Substitutions in a nanobody against RecX

A lysine on a helix near the start of the target, the regulatory protein RecX from Eubacteriales, offers its hydrogen bonds to the backbone of a nanobody's CDR3 loop. Around it lie arginines, leucines, a tyrosine and a histidine. Every structure and every judgment of binding here is computed rather than measured.

Target: MSYTDDERIRAKRRALYILAQRDHSKKELYDKLIKNYPPDLCEMVVGLMCEHDLINEEKYTEKLYRAYINKGWGKSKIRFELRRKGLPDSLISQQEEEYDTEDFIDEIIHLVDKKYAGRLDFSDYKSVQRVTAALARRGFAYDDIKLALSRIKDGDYDEYDE

Starting nanobody: QVQLQESGGGLVQSGGSLRLSCAASRNISSLDFTGWYRQAPGNQRELVASILDGDSFYYVDSVKGRFTISRDIAENTVYLQMNSLNPEDTAVYYCKGIALDVFEMFAYWGKGTQVTVSS

Computed backbone of the complex, before any changes:
């Protein structure tokens, strides 16, 4: 591999600048560097940033998972987005262990109350089907949606804070 | 090589202020990056604030508006002014410098200074 001395310095400086703006995964930094630098140099620079603690994927995964929970996303949508950012399945699974089924059911109940109550009629099968599809697009599991809607229909749910 | 030594840590009540200093044994203008990291017990070390090339500043979200990083070339010192401290800021604070080279990045760490914020 043959790079100019100037290219090596510029790539490292560019990486420092990128990371100074916000946290990144290894993939996110690589994808920004590859626009201007050869692949081997990008890999070397990303490795150096990890060695110097300028990339921390465990903390980044934790931060993002919490943020997506707070946006009202279900488990499968969060996992898809974190994988798309290049975060390892082991780190994602570690965060998934911090949230149980009841946390997601509570969020579904909250979302229905805030966003779907005017469109949900339990006597109208098609309205239930449309709300279910909308919640599924947010990444909630069908079994969790079904249980949450059953609790809403029966009025059998715990009060929650917003 | 560059040696870094932190000072200014201690015990402070919530809402208080501290100023951390990081004295360098050599010319800090030769460092492409200078920054403050912190590590609370049981947690990984995190970047808190940094200066790139003397004019590009980073702050982690939890300290924005409360902490200010600066440097004094003549005194070979990097500072972290910490205001409106809360117990979550309790950690050992480390100074780090990086000098870019053609083939390497040379990192220099201080030994750390304890900051404890009481309720």

Numbering is sequential along each chain, not an antibody scheme. All substitutions are in the nanobody, and each mutant is compared with the baseline, the best design so far.

Glu104Asp is predicted to improve binding and becomes the baseline. Either acid hydrogen-bonds to target Lys12 through its backbone, so the contacts do not explain the advantage of the shorter side chain.

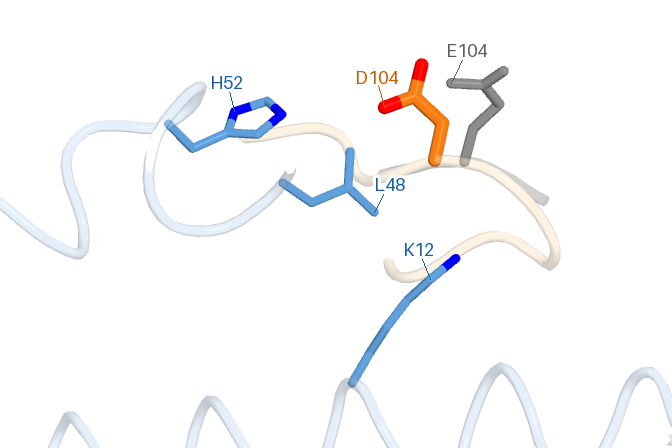
Glu104Asp beside target Lys12, Leu48 and His52, with the old side chain gray, the new one orange and target residues blue. Here and below, any dashes link polar atoms that lie close in one sampled model; the discussion ignores those that don't recur across predictions.

Phe33Met/Asp101Ser leaves predicted affinity about the same, and the baseline stands. Position 33 in CDR1 only grazes the target before and after. Position 101 in CDR3 keeps its backbone hydrogen bond to target Lys12, an interaction that needs no particular side chain.

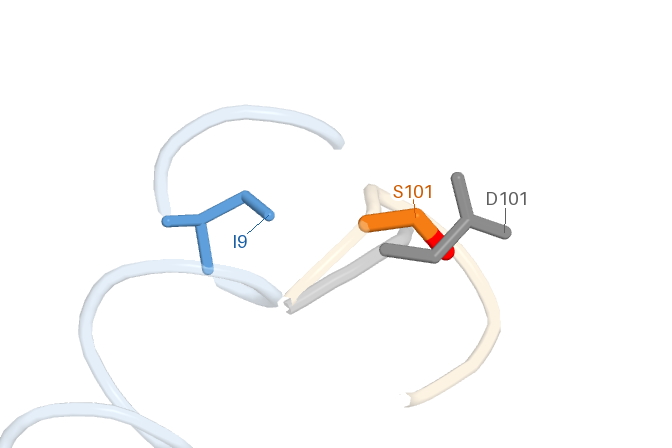
Asp101Ser near target Ile9.

Asp53Gly/Phe103Asp underperforms in silico and is dropped. In CDR2, glycine gives up the salt bridge to target Arg13, while position 103 trades aromatic packing against target Arg8 for a salt bridge. The new ion pair may not repay what is lost, though the two effects are not separated.

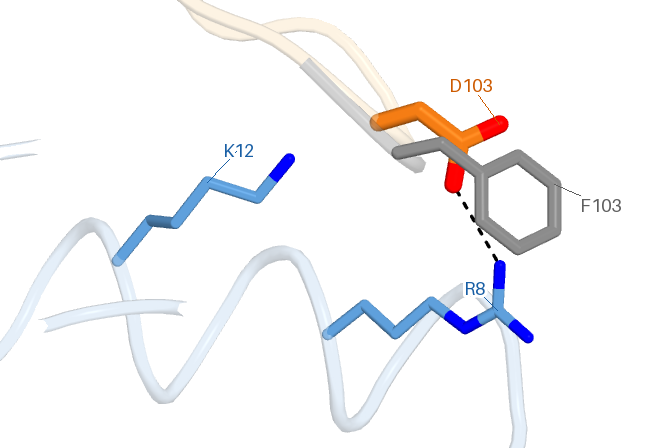
Phe103Asp with target Arg8 and Lys12.

With Leu52Val/Met105Leu, predicted affinity increases sharply, and both substitutions enter the baseline. Val52 still touches target Leu16 but exchanges Tyr17 for Ala20. Leu105 stays against target His52, without methionine's contact with Met49 or the backbone hydrogen bond. Elsewhere, nanobody Phe33 meets target Leu54, and nanobody Tyr37 hydrogen-bonds to the backbone of target Asp53. The more compact side chains may let the surfaces settle together, but neither can be credited alone.

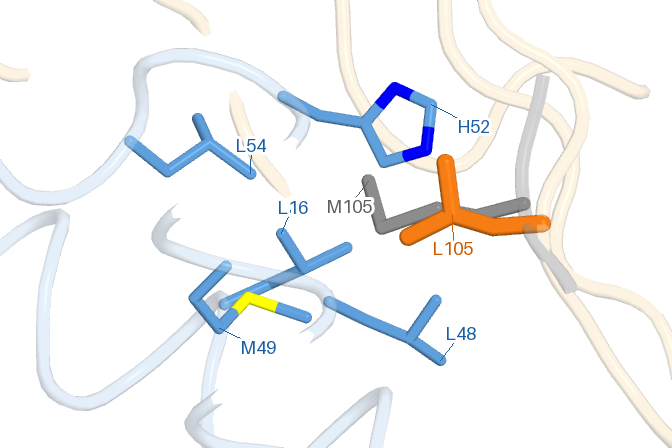
Met105Leu among target Leu16, Leu48, Met49, His52 and Leu54.

Phe33Ile/Leu105Phe is computed to be unfavorable and is not kept. Ile33 moves from target Leu54 to Leu16, and the Phe105 ring spreads across target Leu16, Leu48, Met49, His52 and Leu54. The pose shifts, and nanobody Val52 leaves target Leu16. Broader hydrophobic contact may come at the expense of neighboring residues.

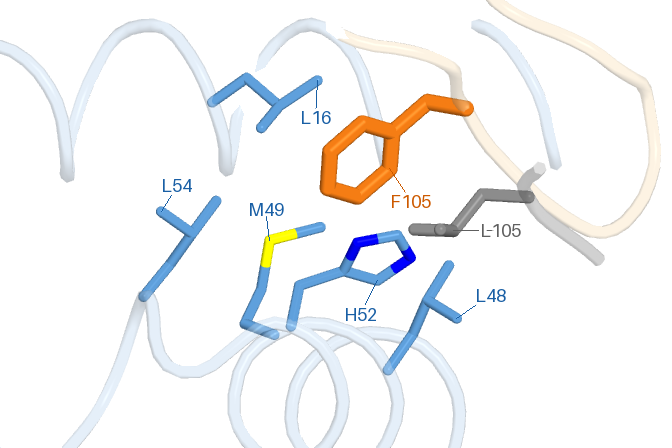
Leu105Phe against target Leu16, Leu48, Met49, His52 and Leu54.

Ile98Leu/Asp104Pro is level with the baseline by the score and does not replace it. Leu98 touches target His52 instead of Leu54. Proline adds contact with target Leu48 and retains the backbone bond to Lys12, although nanobody Asp101 loses its own. Gains and losses appear to cancel.

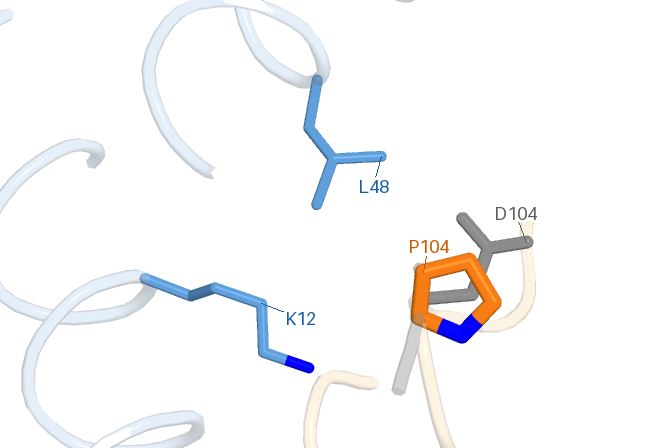
Asp104Pro with target Lys12 and Leu48.

Asp101Thr/Leu105Tyr is predicted to impair binding severely and is set aside. Thr101 preserves the backbone bond to target Lys12. Tyr105 reaches target Leu48 and hydrogen-bonds to Glu51 and His52, but nanobody Ile98 and Tyr37 lose target Leu54 and Asp53, respectively. Both mutants with a ring at 105 have fallen short, which suggests crowding.

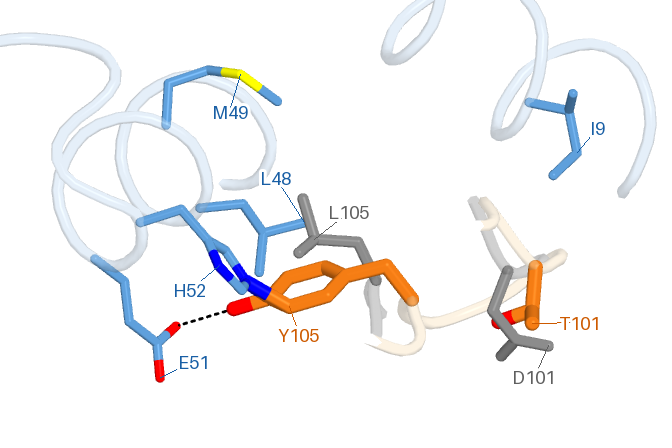
Leu105Tyr and Asp101Thr with target Ile9, Leu48, Met49, Glu51 and His52.

Predicted affinity decreases with Lys96Asp/Ile98Leu, so the baseline holds. Lys96 bonds to the backbone of target His52, whereas aspartate bonds to its side chain, and Leu98 leaves target Leu54 for Leu48 and His52. In the altered pose, nanobody Asp32 loses its salt bridge to target Arg13. Since Leu98 was tolerated earlier, the charge reversal is the likelier cause.

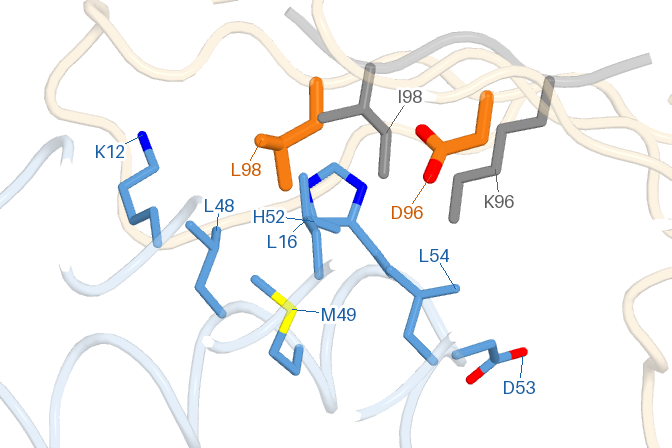
Ile98Leu and Lys96Asp near target Leu48, His52, Asp53 and Leu54.

Asp32Trp is far inferior by the score and is discarded. The indole lies against target Arg13 but cannot replace the salt bridge, and nanobody Tyr37 also parts from target Asp53. This single substitution suggests that the arginine is better served here by a small acid than by a large ring.

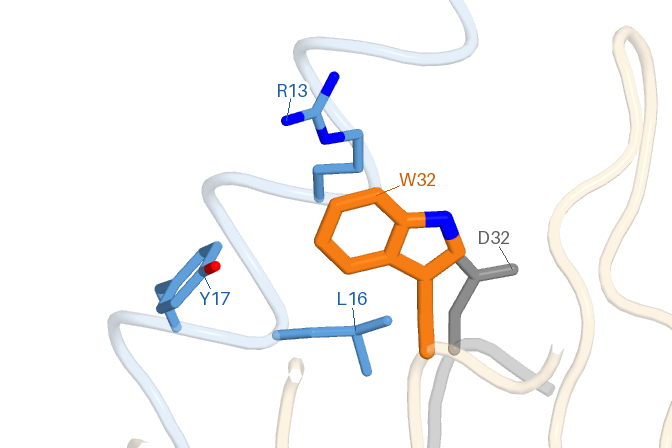
Asp32Trp with target Arg13, Leu16 and Tyr17.

Tyr58Trp/Lys96His underperforms in silico and is not carried forward. Tyr58 in CDR2 covers target Ala20, Arg22 and Asp23, hydrogen-bonding to the last, while tryptophan meets target Tyr17 and Gln21 in a shifted pose. His96 makes no lasting contact, forfeiting the bond to target His52. Either change could be responsible.

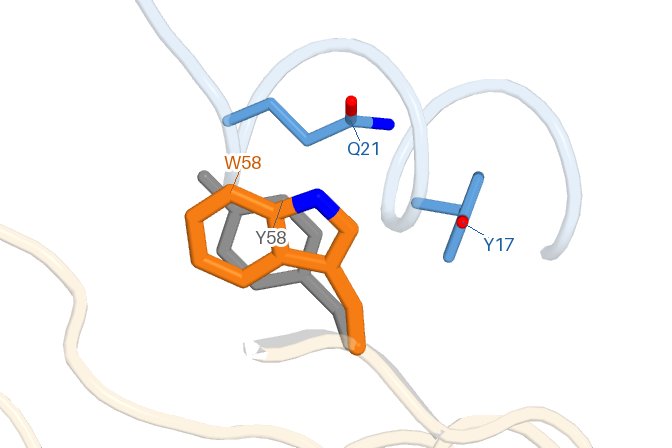
Tyr58Trp with target Tyr17 and Gln21, the old binder laid onto the new pose.

Val52Trp is computed to be strongly unfavorable and is dropped. Valine sits against target Leu16 and Ala20, whereas tryptophan lies on Arg13 and Tyr17, and the nanobody moves. This small nonpolar patch of helix probably lacks room for an indole.

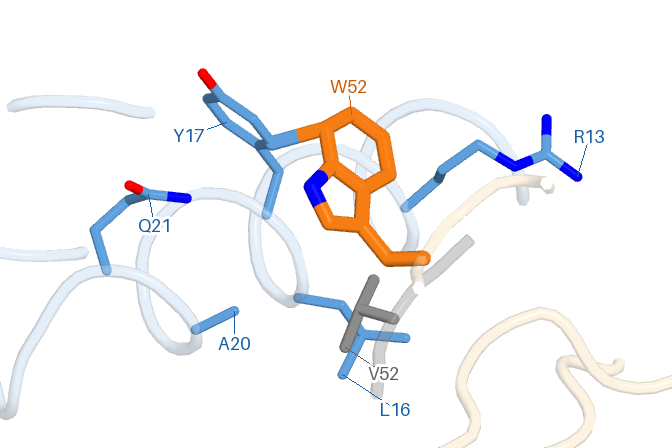
Val52Trp among target Arg13, Leu16, Tyr17, Ala20 and Gln21.

For Leu100Glu/Asp104Glu, predicted affinity decreases steeply, and the baseline is unchanged. The complex can no longer be modelled with confidence, so no new contacts can be described. Glu104 was compatible with the starting complex, which points to position 100. Leucine there nestles against target Lys12, Arg13 and Leu16, probably using the nonpolar stems of the basic residues, a setting poorly suited to a carboxylate.

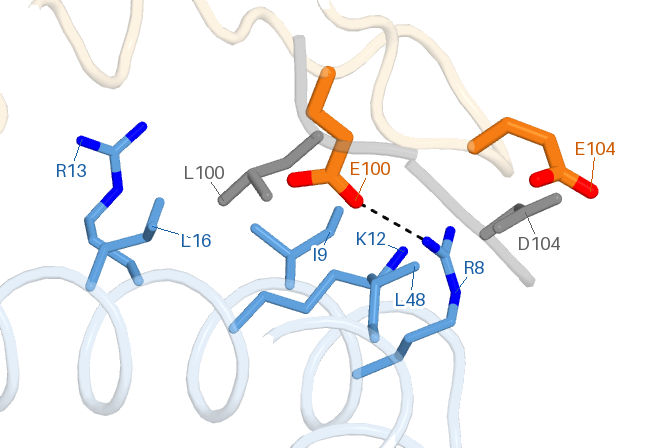
Leu100Glu and Asp104Glu with target Arg8, Ile9, Lys12, Arg13, Leu16 and Leu48.

Phe103Glu is computed to be neutral and is not adopted. A salt bridge to target Arg8 replaces the ring's packing, apparently an even trade. This hints that the earlier Asp53Gly/Phe103Asp mutant suffered mainly from its glycine.

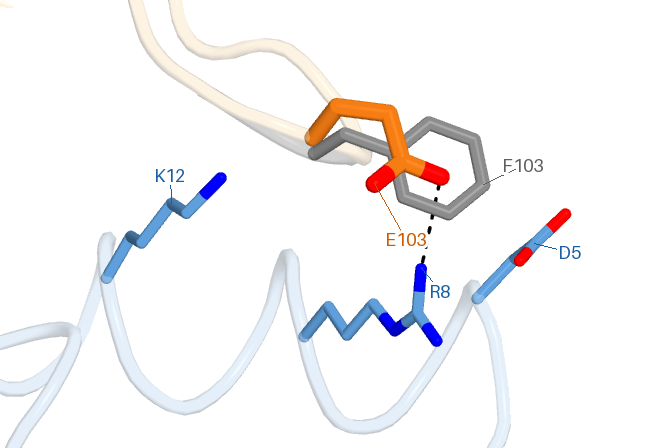
Phe103Glu with target Asp5, Arg8 and Lys12.

Leu100Ala/Leu105Ile is predicted to impair binding greatly and is discarded. Alanine still touches target Lys12 but no longer reaches Arg13 or Leu16. Ile105 adds target Lys12 and Met49 to its contact with His52. Lost nonpolar bulk at 100 is a plausible cause, although the differently branched isoleucine may contribute.

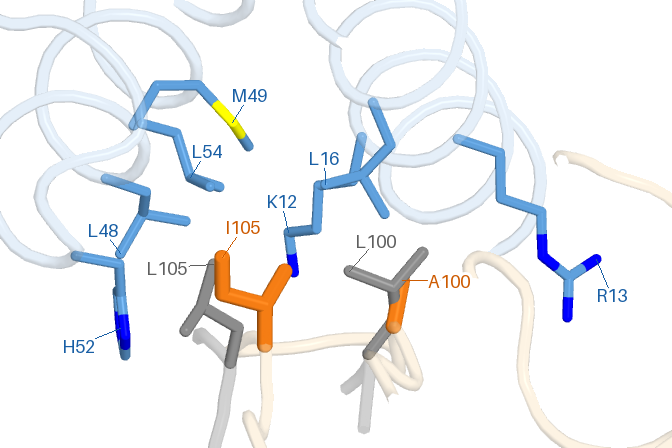
Leu105Ile and Leu100Ala with target Lys12, Arg13, Leu16, Met49 and His52.

Ser56Trp/Ala107Thr is inferior by the score and is left behind. Trp56 in CDR2 keeps contact with target Tyr17 and extends to Arg14, while position 107 loses its faint touch on target His52. Nanobody Tyr58 no longer rests against target Asp23, so the added bulk may disturb its neighbor.

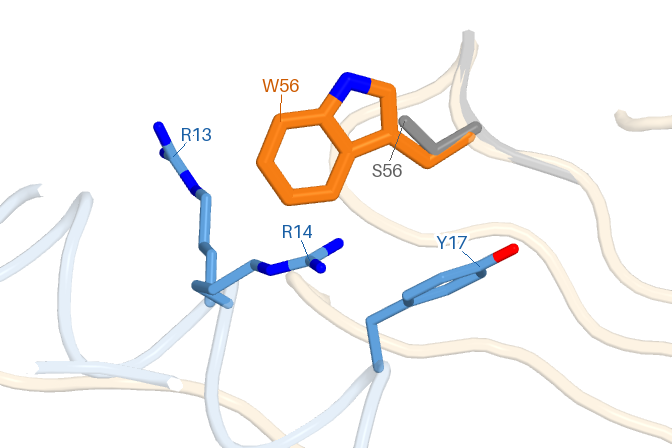
Ser56Trp with target Arg13, Arg14 and Tyr17, the old binder laid onto the new pose.

Val102Tyr/Asp104Ser performs like the baseline in silico and is not retained. Tyrosine touches target Asp5 and Ile9 as valine does, but lacks the backbone bond to target Lys12. Ser104 keeps its own, consistent with that position working largely through its main chain.

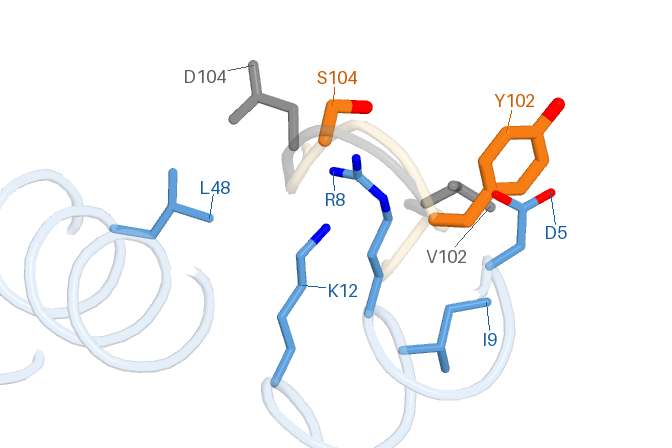
Val102Tyr and Asp104Ser with target Asp5, Arg8, Ile9, Lys12 and Leu48.

Tyr58Val/Asp101Thr outperforms the baseline in silico and replaces it. Val58 gives up target Arg22 and Asp23 to sit against Tyr17, Ala20 and Gln21, while Thr101 maintains the backbone bond to target Lys12. The pose shifts, bringing nanobody Leu47 onto target Ala20 and nanobody Ile98 onto target Leu16. The contact between nanobody Tyr37 and target Asp53 disappears, so it is evidently dispensable. A compact residue at 58 may fit the helix better, though its effect is not isolated.

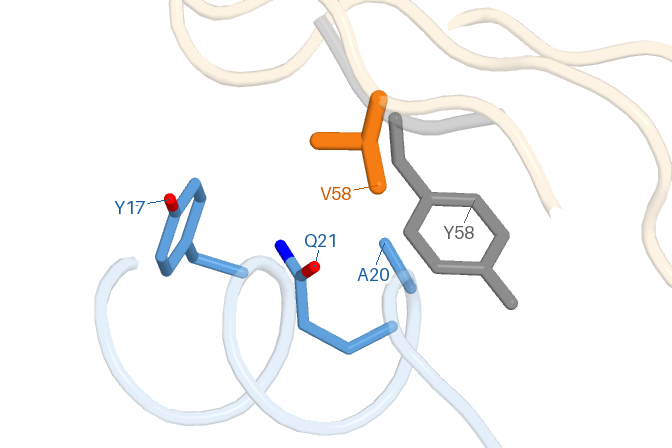
Tyr58Val with target Tyr17, Ala20 and Gln21, the old binder laid onto the new pose.

This mutant, Leu52Val/Tyr58Val/Asp101Thr/Glu104Asp/Met105Leu relative to the start, is the best overall. It is predicted to bind far better than the starting nanobody, with a confidently modelled interface.

Final nanobody: QVQLQESGGGLVQSGGSLRLSCAASRNISSLDFTGWYRQAPGNQRELVASIVDGDSFVYVDSVKGRFTISRDIAENTVYLQMNSLNPEDTAVYYCKGIALTVFDLFAYWGKGTQVTVSS

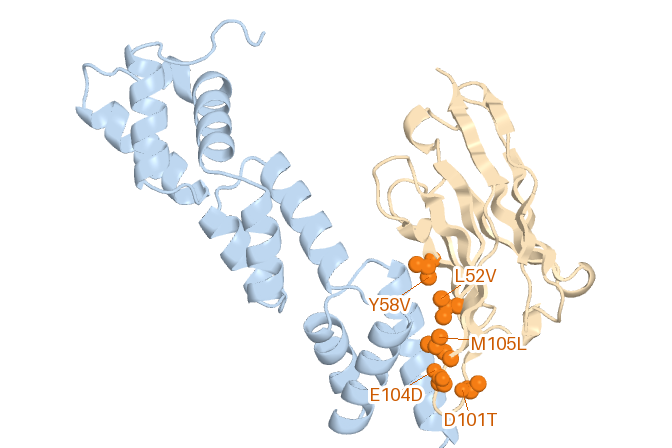
The final complex, with the target pale blue, the binder pale orange and side chains that differ from the start as orange spheres.

The predictions favor a nanobody that presents acids at 32 and 53 to target Arg13, places leucine at 100 against target Ile9, Lys12, Arg13 and Leu16, and offers the backbone of 101, 102 and 104 to target Lys12. Side chains along that backbone appear fairly permissive, although aspartate is preferred to glutamate at 104, and position 103 can meet target Arg8 with either phenylalanine or glutamate.

Around this core, the predictions favor modest aliphatic residues: valines at 52 and 58 along the target helix from Leu16 to Gln21, and leucine at 105 beside target Leu48 and His52. Lysine is best retained at 96. They argue against tryptophan at 32 or 52 and, less directly because the substitutions came in pairs, against tryptophan at 56 or 58, rings at 105, and shrinking or charging position 100.